Target, a helix-turn-helix domain-containing protein from Paenibacillus: MASKGIEKDRRSIYLACEEMDFTWKRKDVDDFELMWSEGKSIRQIGEVLNRDPDEVLVLALDRIKNRKIEERPGGALGAMA

Starting design, a 78-residue minibinder: SNSNITPEEFIRGFKVLVKILMRYFRILERLRGKISREEEEEILEEMAEEVRRAGREQGMPPKIVELIIELFIWLVLP

Folding the sequences together gives this model.
């Protein structure tokens, strides 16, 4: 409660971004990469990890940029069922 | 480069772009298997124009906006 009243050092980031979280536990990043290799879509991965698909998309962009995931059939949409 | 915006403004603008990307992701997901590769590319050109416009409105560096577009296209059209 009181920390909200003195958020000058955090309030600009908090104001813009509270509903979207770019932080990830290492375990969940590893799980994302495994599920990517298994052909799961970004939506399916979000369901498993209990994360917003928007946040999973951002992780995917990061992993691609850093060459930690490879292209796969279907890309972000995953393997067809 | 981010020299002309604050980190907070950048994060806000980036999240706006991500929302646009996810809207197009859902469109491509719905149309999967129902449209040609050429039609997919046309949708992605429309996405790129919208992301560029939003990026300018948010004050995002143009080179970063183009990188985001390129990575998304790579992600959805392997």
């Amino acid at each position: 409660m009181a920390s909200k009243g003195i958020e000058k050092d955090r309030r600009s980031i908090y104001l813009a971004c509270e509903e979207m979280d770019f932080t990830w536990k290492r375990k969940d990043v590893d799980d994302f990469e495994l599920m990517w290799s298994e052909g799961k879509s970004i939506r399916q991965i979000g369901e498993v990890l209990n994360r917003d698909p928007d946040e999973v998309l951002v992780l995917a962009l990061d992993r691609i940029k850093n060459r930690k995931i490879e292209e796969r059939p279907g890309g972000a949409l995953g393997a067809m069922a | 480069s981010n020299s002309n915006i604050t980190p907070e403004e950048f994060i806000r603008g980036f999240k706006v772009l991500v929302k646009i990307l996810m809207r197009y992701f859902r469109i491509l997901e719905r149309l999967r298997g129902k449209i040609s590769r050429e039609e997919e590319e046309e949708i992605l050109e429309e996405m790129a124009e919208e992301v560029r416009r939003a990026g300018r409105e948010q004050g995002m560096p143009p080179k970063i906006v183009e990188l985001i577009i390129e990575l998304f296209i790579w992600l959805v059209l392997p």

The site on the target combines nonpolar residues, including Phe22, Leu57, Val58, Ile64 and Leu77, with charged ones such as Arg43 and Asp54. The binder meets it through helices 1 and 3 and the loop after helix 1. Every effect on binding described here, like every structure, is computed rather than measured. Each candidate is built from and compared with the incumbent, the best design so far, and its replacements carry forward only if it takes over.

Q: What does R26E do in helix 1?

A: It is predicted to be tolerated, and the incumbent stays. Binder Arg26 forms a salt bridge with target Asp54 but lies near the like charge of target Arg43. Glu26 pairs with that arginine instead, apparently an even trade.

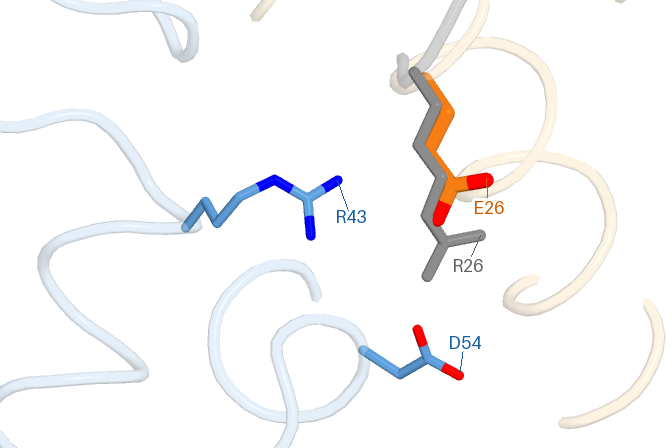
R26E beside target Arg43 and Asp54, with the old side chain gray, the new one orange and target residues blue. The close-ups each come from a single predicted structure, whose polar contacts are dashed; some don't hold up in repeat predictions, and the text doesn't count them.

Q: How do K15F and F25S, both in helix 1, fare?

A: The candidate is a poorer predicted binder. In the incumbent, Lys15 hydrogen-bonds to the backbone of target Met20, and Phe25 rests against target Ala76 and Leu77. The candidate has no reliable modelled placement, but phenylalanine lacks a side-chain hydrogen-bond donor and serine offers little nonpolar surface, so either could be responsible.

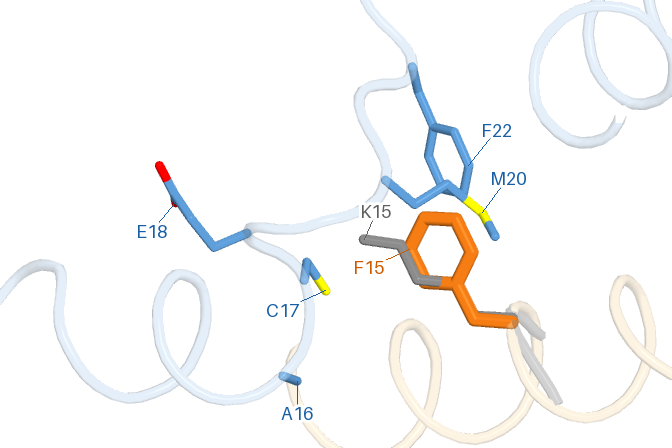
K15F, overlaid on the earlier design's pose, near target Cys17, Met20 and Phe22.

Q: What follows from V18F with M22K in helix 1?

A: Together they are predicted to diminish binding. Binder Val18 and Met22 cover a patch formed by target Pro53, Asp54, Leu57 and Val58. The new arrangement is uncertain; a ring may crowd this patch, or lysine may bury a charge there.

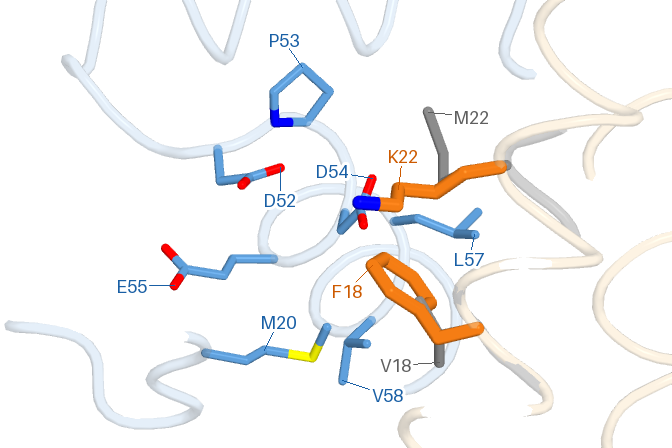
M22K and V18F, overlaid on the earlier design's pose, with target Pro53, Asp54, Leu57 and Val58.

Q: What about E29W in helix 1 with L75I in helix 3?

A: This pair comes out behind in the prediction. Tryptophan cannot keep binder Glu29's salt bridge to target Arg43. Binder Leu75 nestles among target Trp36, Ala60, Ile64 and Ala76, where isoleucine's earlier branching may fit less well. The new contacts are too uncertain to separate these explanations.

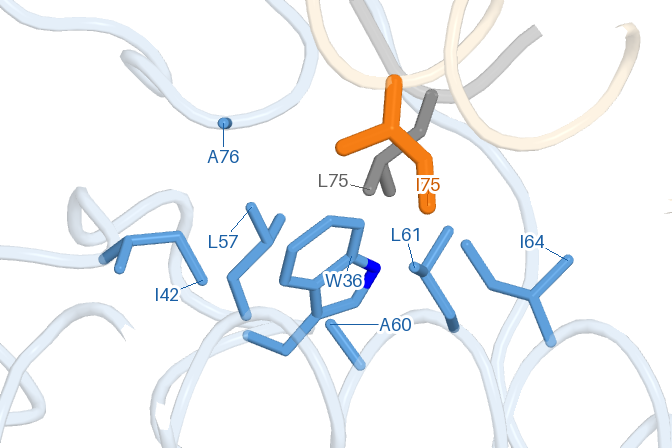
L75I among target Trp36, Ala60, Ile64 and Ala76.

Q: How does helix 1 respond to K19M and E29Y?

A: The combination is predicted to be damaging. It removes the charges that pair binder Lys19 with target Asp54 and binder Glu29 with target Arg43. That is a plausible cause, although no dependable complex emerges.

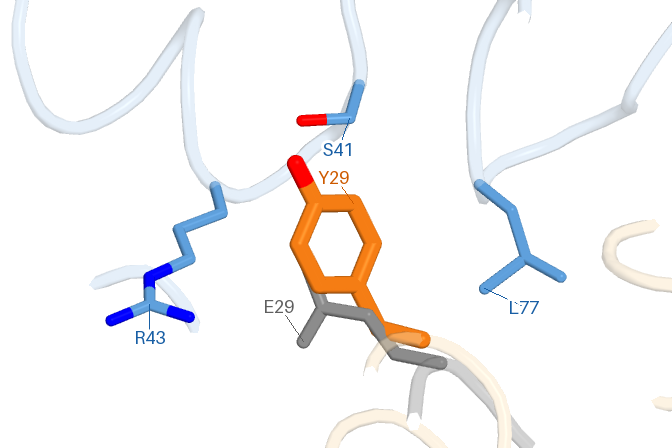
E29Y near target Ser41, Arg43 and Leu77.

Q: What is the effect of L67E in helix 3?

A: It is predicted to boost binding greatly, and this candidate becomes the incumbent. Binder Leu67 only grazes target Lys65, whereas Glu67 forms a salt bridge with it. The gain belongs to this lone replacement, probably because an underused nonpolar side chain gives way to a complementary charge.

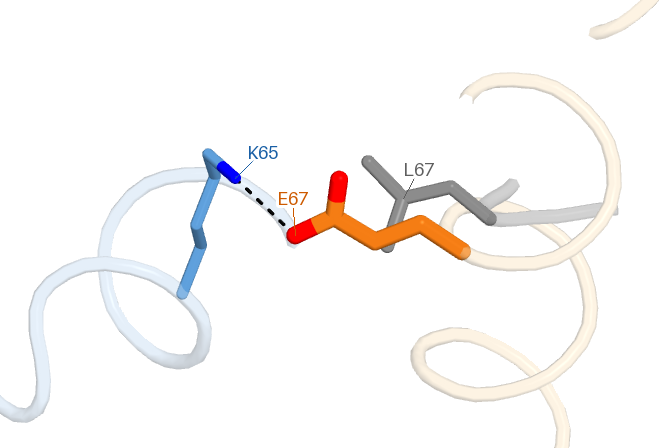
L67E beside target Lys65.

Q: Where do F25W in helix 1 and F72Q in helix 3 leave the design?

A: They leave it far behind in the prediction. The incumbent's Phe25 lies against target Ala76 and Leu77, and its Phe72 against target Leu57. Tryptophan may be too large or glutamine too polar, but the candidate cannot be placed with confidence.

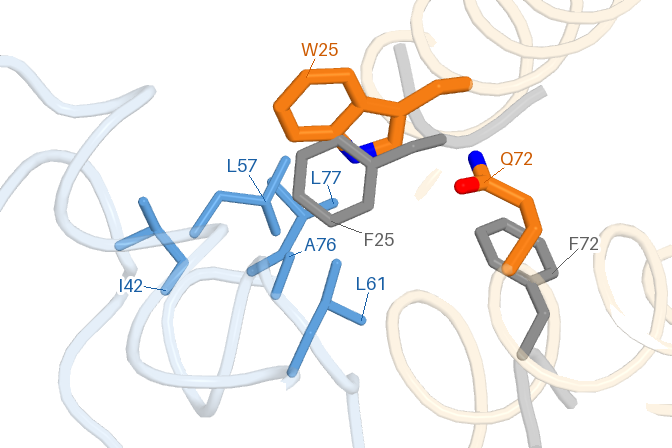
F25W and F72Q with target Ile42, Leu57, Leu61, Ala76 and Leu77.

Q: What happens with L21N in helix 1 and L75F in helix 3?

A: The result is a much poorer predicted binder, with no settled position on the target. Asparagine could weaken binder Leu21's nonpolar contact with target Leu57, while a ring at binder position 75 could overfill the space beside target Trp36 and Ala60.

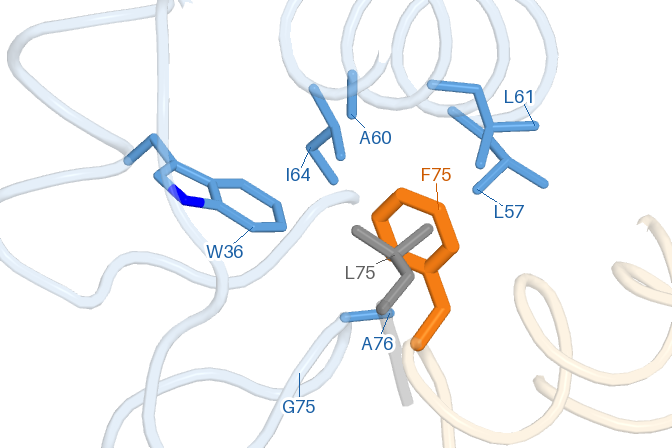
L75F among target Trp36, Ala60, Leu61 and Ile64.

Q: How do G13A in helix 1 and W74R in helix 3 compare with the incumbent?

A: They are predicted to be highly advantageous, and both carry forward. Binder Trp74 leans on target Ile64 and Glu71; Arg74 still touches the isoleucine and forms a salt bridge with the glutamate. Binder Lys15 and Lys19 also reach target Cys17. Binder position 13 makes no lasting contact either way, though alanine may steady the helix, so neither replacement earns sole credit.

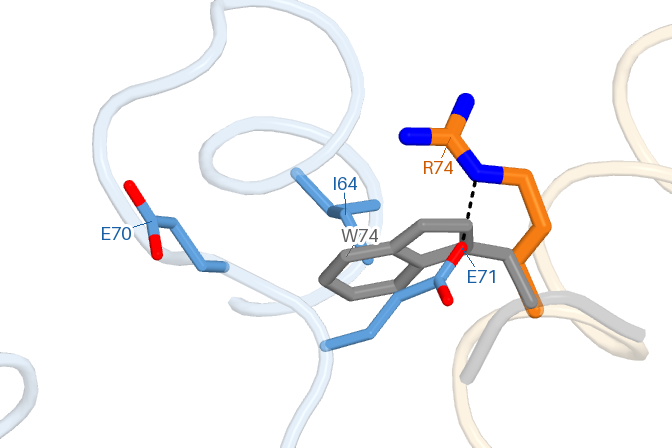
W74R near target Ile64, Glu70 and Glu71.

Q: What do the loop replacements R32Y and P78H bring?

A: They are predicted to diminish binding sharply. Binder Tyr32 still touches target Leu77 and Met80 but loses arginine's hydrogen bonds to the backbone of target Leu77 and Gly78. Binder His78, like the proline, merely brushes the target. The lost bonds are a likely cause, though some packing elsewhere also disappears.

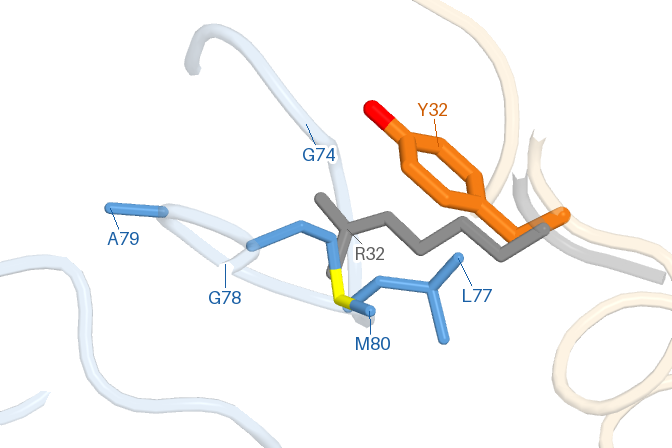
R32Y beside target Leu77, Gly78 and Met80.

Q: What comes of F14L and F25L in helix 1?

A: The candidate draws level in the prediction, so the incumbent remains. Binder Leu25 preserves the packing against target Ile42, Ala76 and Leu77, while binder Leu14 keeps target Phe22 but loses Val58. Neither position seems to require an aromatic ring.

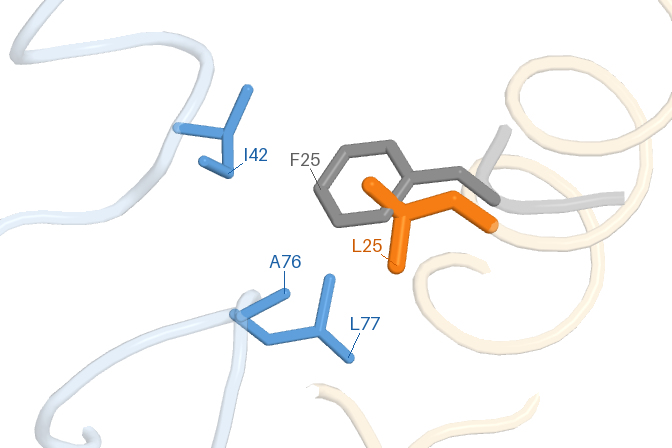
F25L with target Ile42, Ala76 and Leu77.

Q: How does E29D in helix 1 turn out?

A: It is predicted to be severely damaging. Binder Asp29 retains the salt bridge to target Arg43 and the contact with target Leu77, losing only glutamate's packing against that arginine. A side chain one carbon shorter may strain the geometry, but the contacts hardly explain so large a drop.

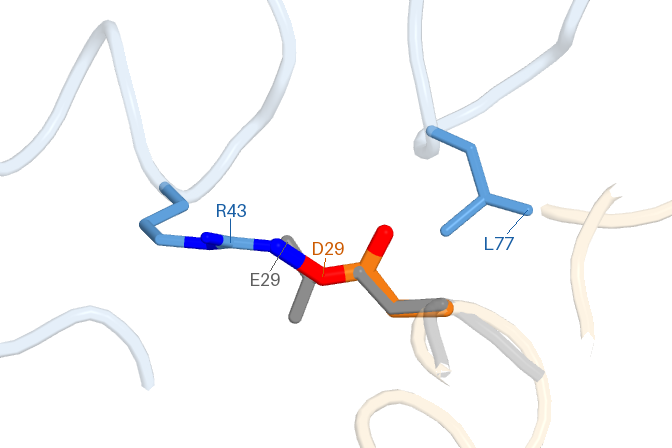
E29D beside target Arg43 and Leu77.

Q: What about L21D and F25V in helix 1, plus L71V in helix 3?

A: This candidate falls far behind in the prediction. In the incumbent, Leu21 meets target Leu57, Phe25 meets target Ile42, Ala76 and Leu77, and Leu71 meets target Lys65. With no trustworthy new structure, a charge beside nonpolar surface and valine's shorter reach are only possible explanations.

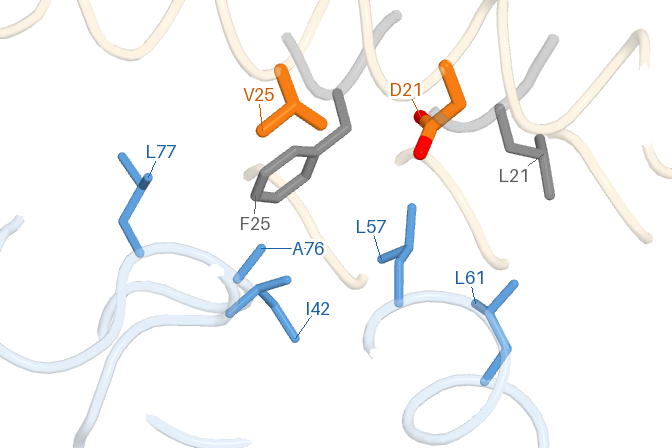
F25V and L21D near target Ile42, Leu57, Ala76 and Leu77.

Q: What do E40A in helix 2 and K63H in helix 3 do?

A: They give a better predicted binder, which becomes the incumbent. Neither position holds a steady contact with the target before or after, so the interface offers no explanation. An effect on the binder's own fold is possible.

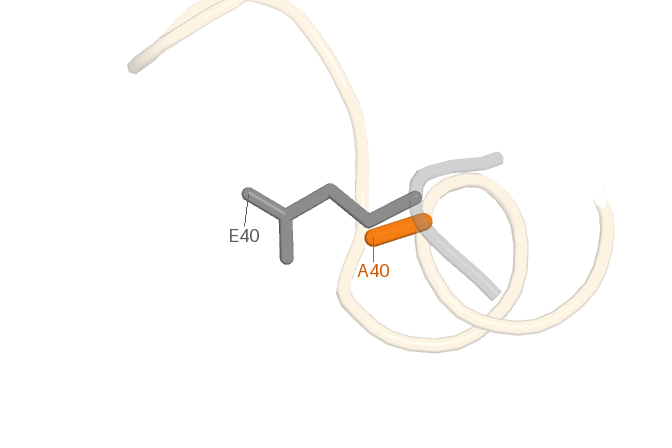
E40A, with no target residue close enough to draw.

Q: How does F14W in helix 1 fare alongside L71K and R74Y in helix 3?

A: Predicted binding drops steeply, and the candidate's placement is unresolved. Tyrosine cannot reproduce binder Arg74's salt bridge to target Glu71. Binder Lys71 could repel target Lys65, which the leucine touches, and binder Trp14 may be too bulky for phenylalanine's place against target Phe22 and Val58.

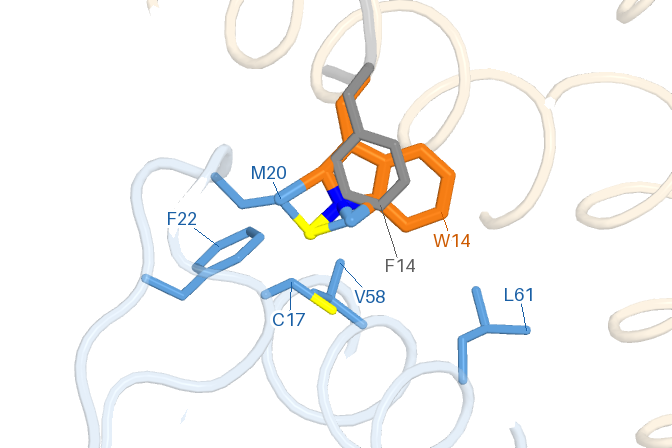
F14W near target Met20, Phe22, Val58 and Leu61.

Q: What results from L28F in helix 1 and F72L in helix 3?

A: The candidate is a far poorer predicted binder. Binder position 28 skims target Leu77 with either side chain. Binder Leu72, however, scarcely reaches target Leu57, against which phenylalanine packs, and binder Leu21 loses hold of that residue too. Thinner coverage of this patch may be the cause.

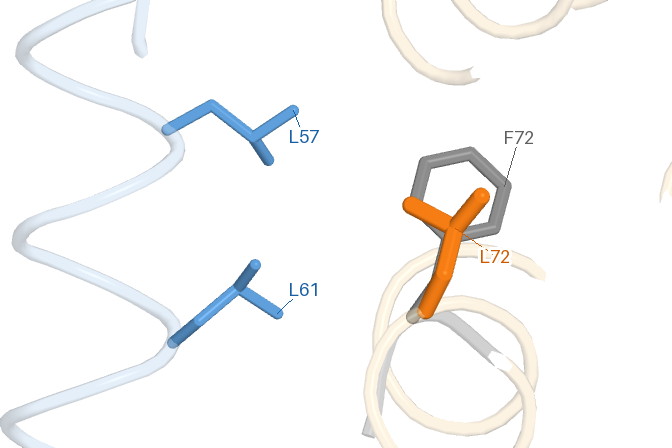
F72L beside target Leu57 and Leu61.

Q: What does the charge reversal E38K do in helix 2?

A: It is predicted to be tolerated, without displacing the incumbent. Neither side chain steadily engages the target, which fits the unchanged outcome.

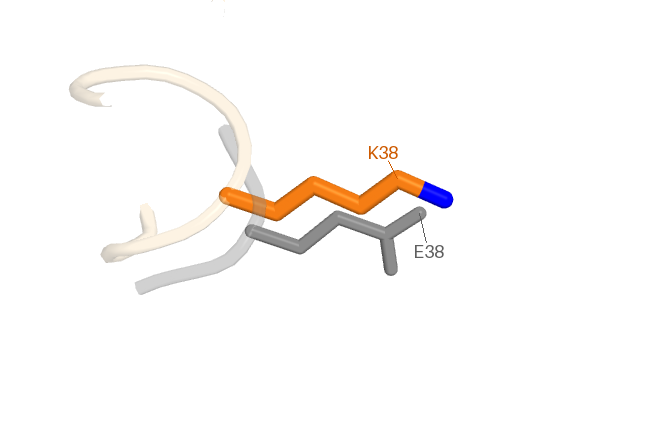
E38K, with no target residue within drawing range.

Q: How do I27R in helix 1 and M47Y and R56E in helix 2 perform?

A: They come out ahead in the prediction and are all kept. None makes steady contact with the target, old or new. Elsewhere, binder Met22, Leu28 and Pro78 gain packing against target Ile42, Leu77 and Glu71 respectively, while binder Leu21 and Glu67 lose some. The helices may be settling slightly differently, but no single replacement can be credited.

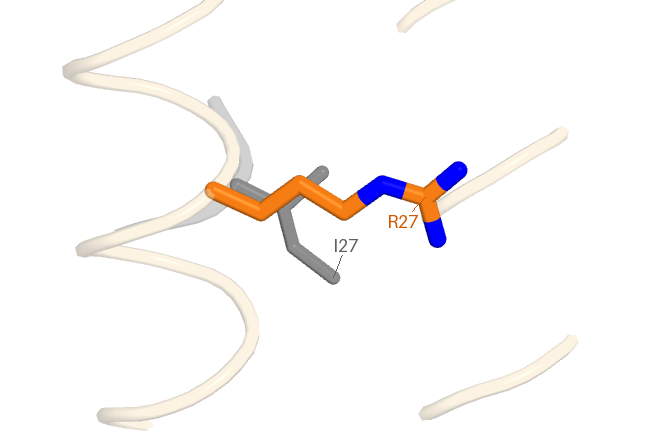
I27R, with no target residue near enough to show.

Q: What follows from F14I in helix 1, R32K in the adjoining loop and I73E in helix 3?

A: The set is predicted to be very damaging. Binder Ile14 keeps target Phe22 and Val58, and binder position 73 stays out of steady contact. Binder Lys32 still touches target Leu77 but loses target Met80 and the backbone hydrogen bonds. This again suggests that arginine's forked end matters, although the replacement is not isolated.

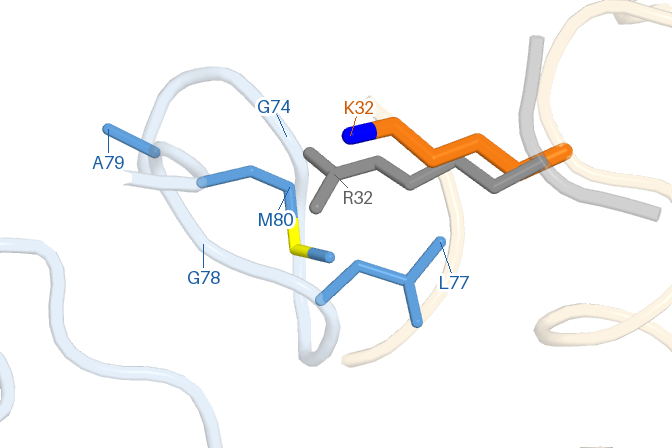
R32K beside target Leu77, Gly78 and Met80.

The best design overall is a far better predicted binder than the start and carries G13A, I27R, E40A, M47Y, R56E, K63H, L67E and W74R: SNSNITPEEFIRAFKVLVKILMRYFRRLERLRGKISREEAEEILEEYAEEVRRAGEEQGMPPHIVEEIIELFIRLVLP

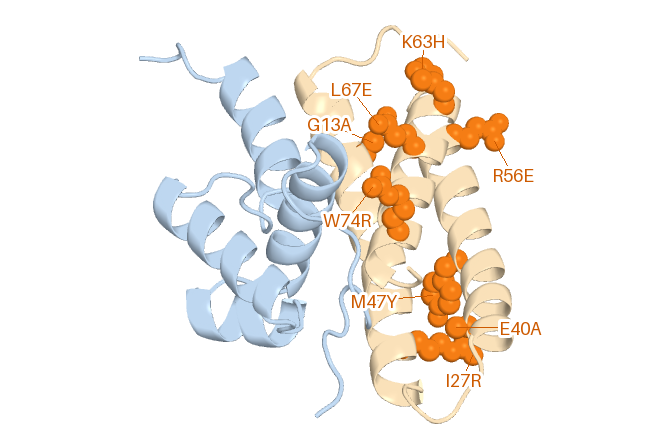
The final complex, with the target pale blue, the binder pale orange and side chains that differ from the start as orange spheres.

Against this target, the predictions favor a nonpolar core of binder Phe14, Val18, Met22, Phe25, Phe72 and Leu75, covering target Phe22, Trp36, Ile42, Leu57, Val58, Ile64 and Leu77. Leucine is tolerated at binder positions 14 and 25. Candidates that put polar or bulkier residues into this core fall behind, as do those with Leu72, Ile75 or a polar residue at binder position 21, though always in combination with other replacements.

Around the core, the predictions favor long, complementary charged side chains: binder Lys19 for target Asp54, binder Glu29 for target Arg43, binder Glu67 for target Lys65 and binder Arg74 for target Glu71. The evidence is cleanest for the glutamates, whose positions are each tested alone. Binder Lys15 and Arg32 add hydrogen bonds to the target's backbone and appear worth keeping. Positions away from the interface can also improve predicted binding, while the changes to avoid are shortening binder Glu29, giving up binder Arg32 and disturbing the fit of the nonpolar core.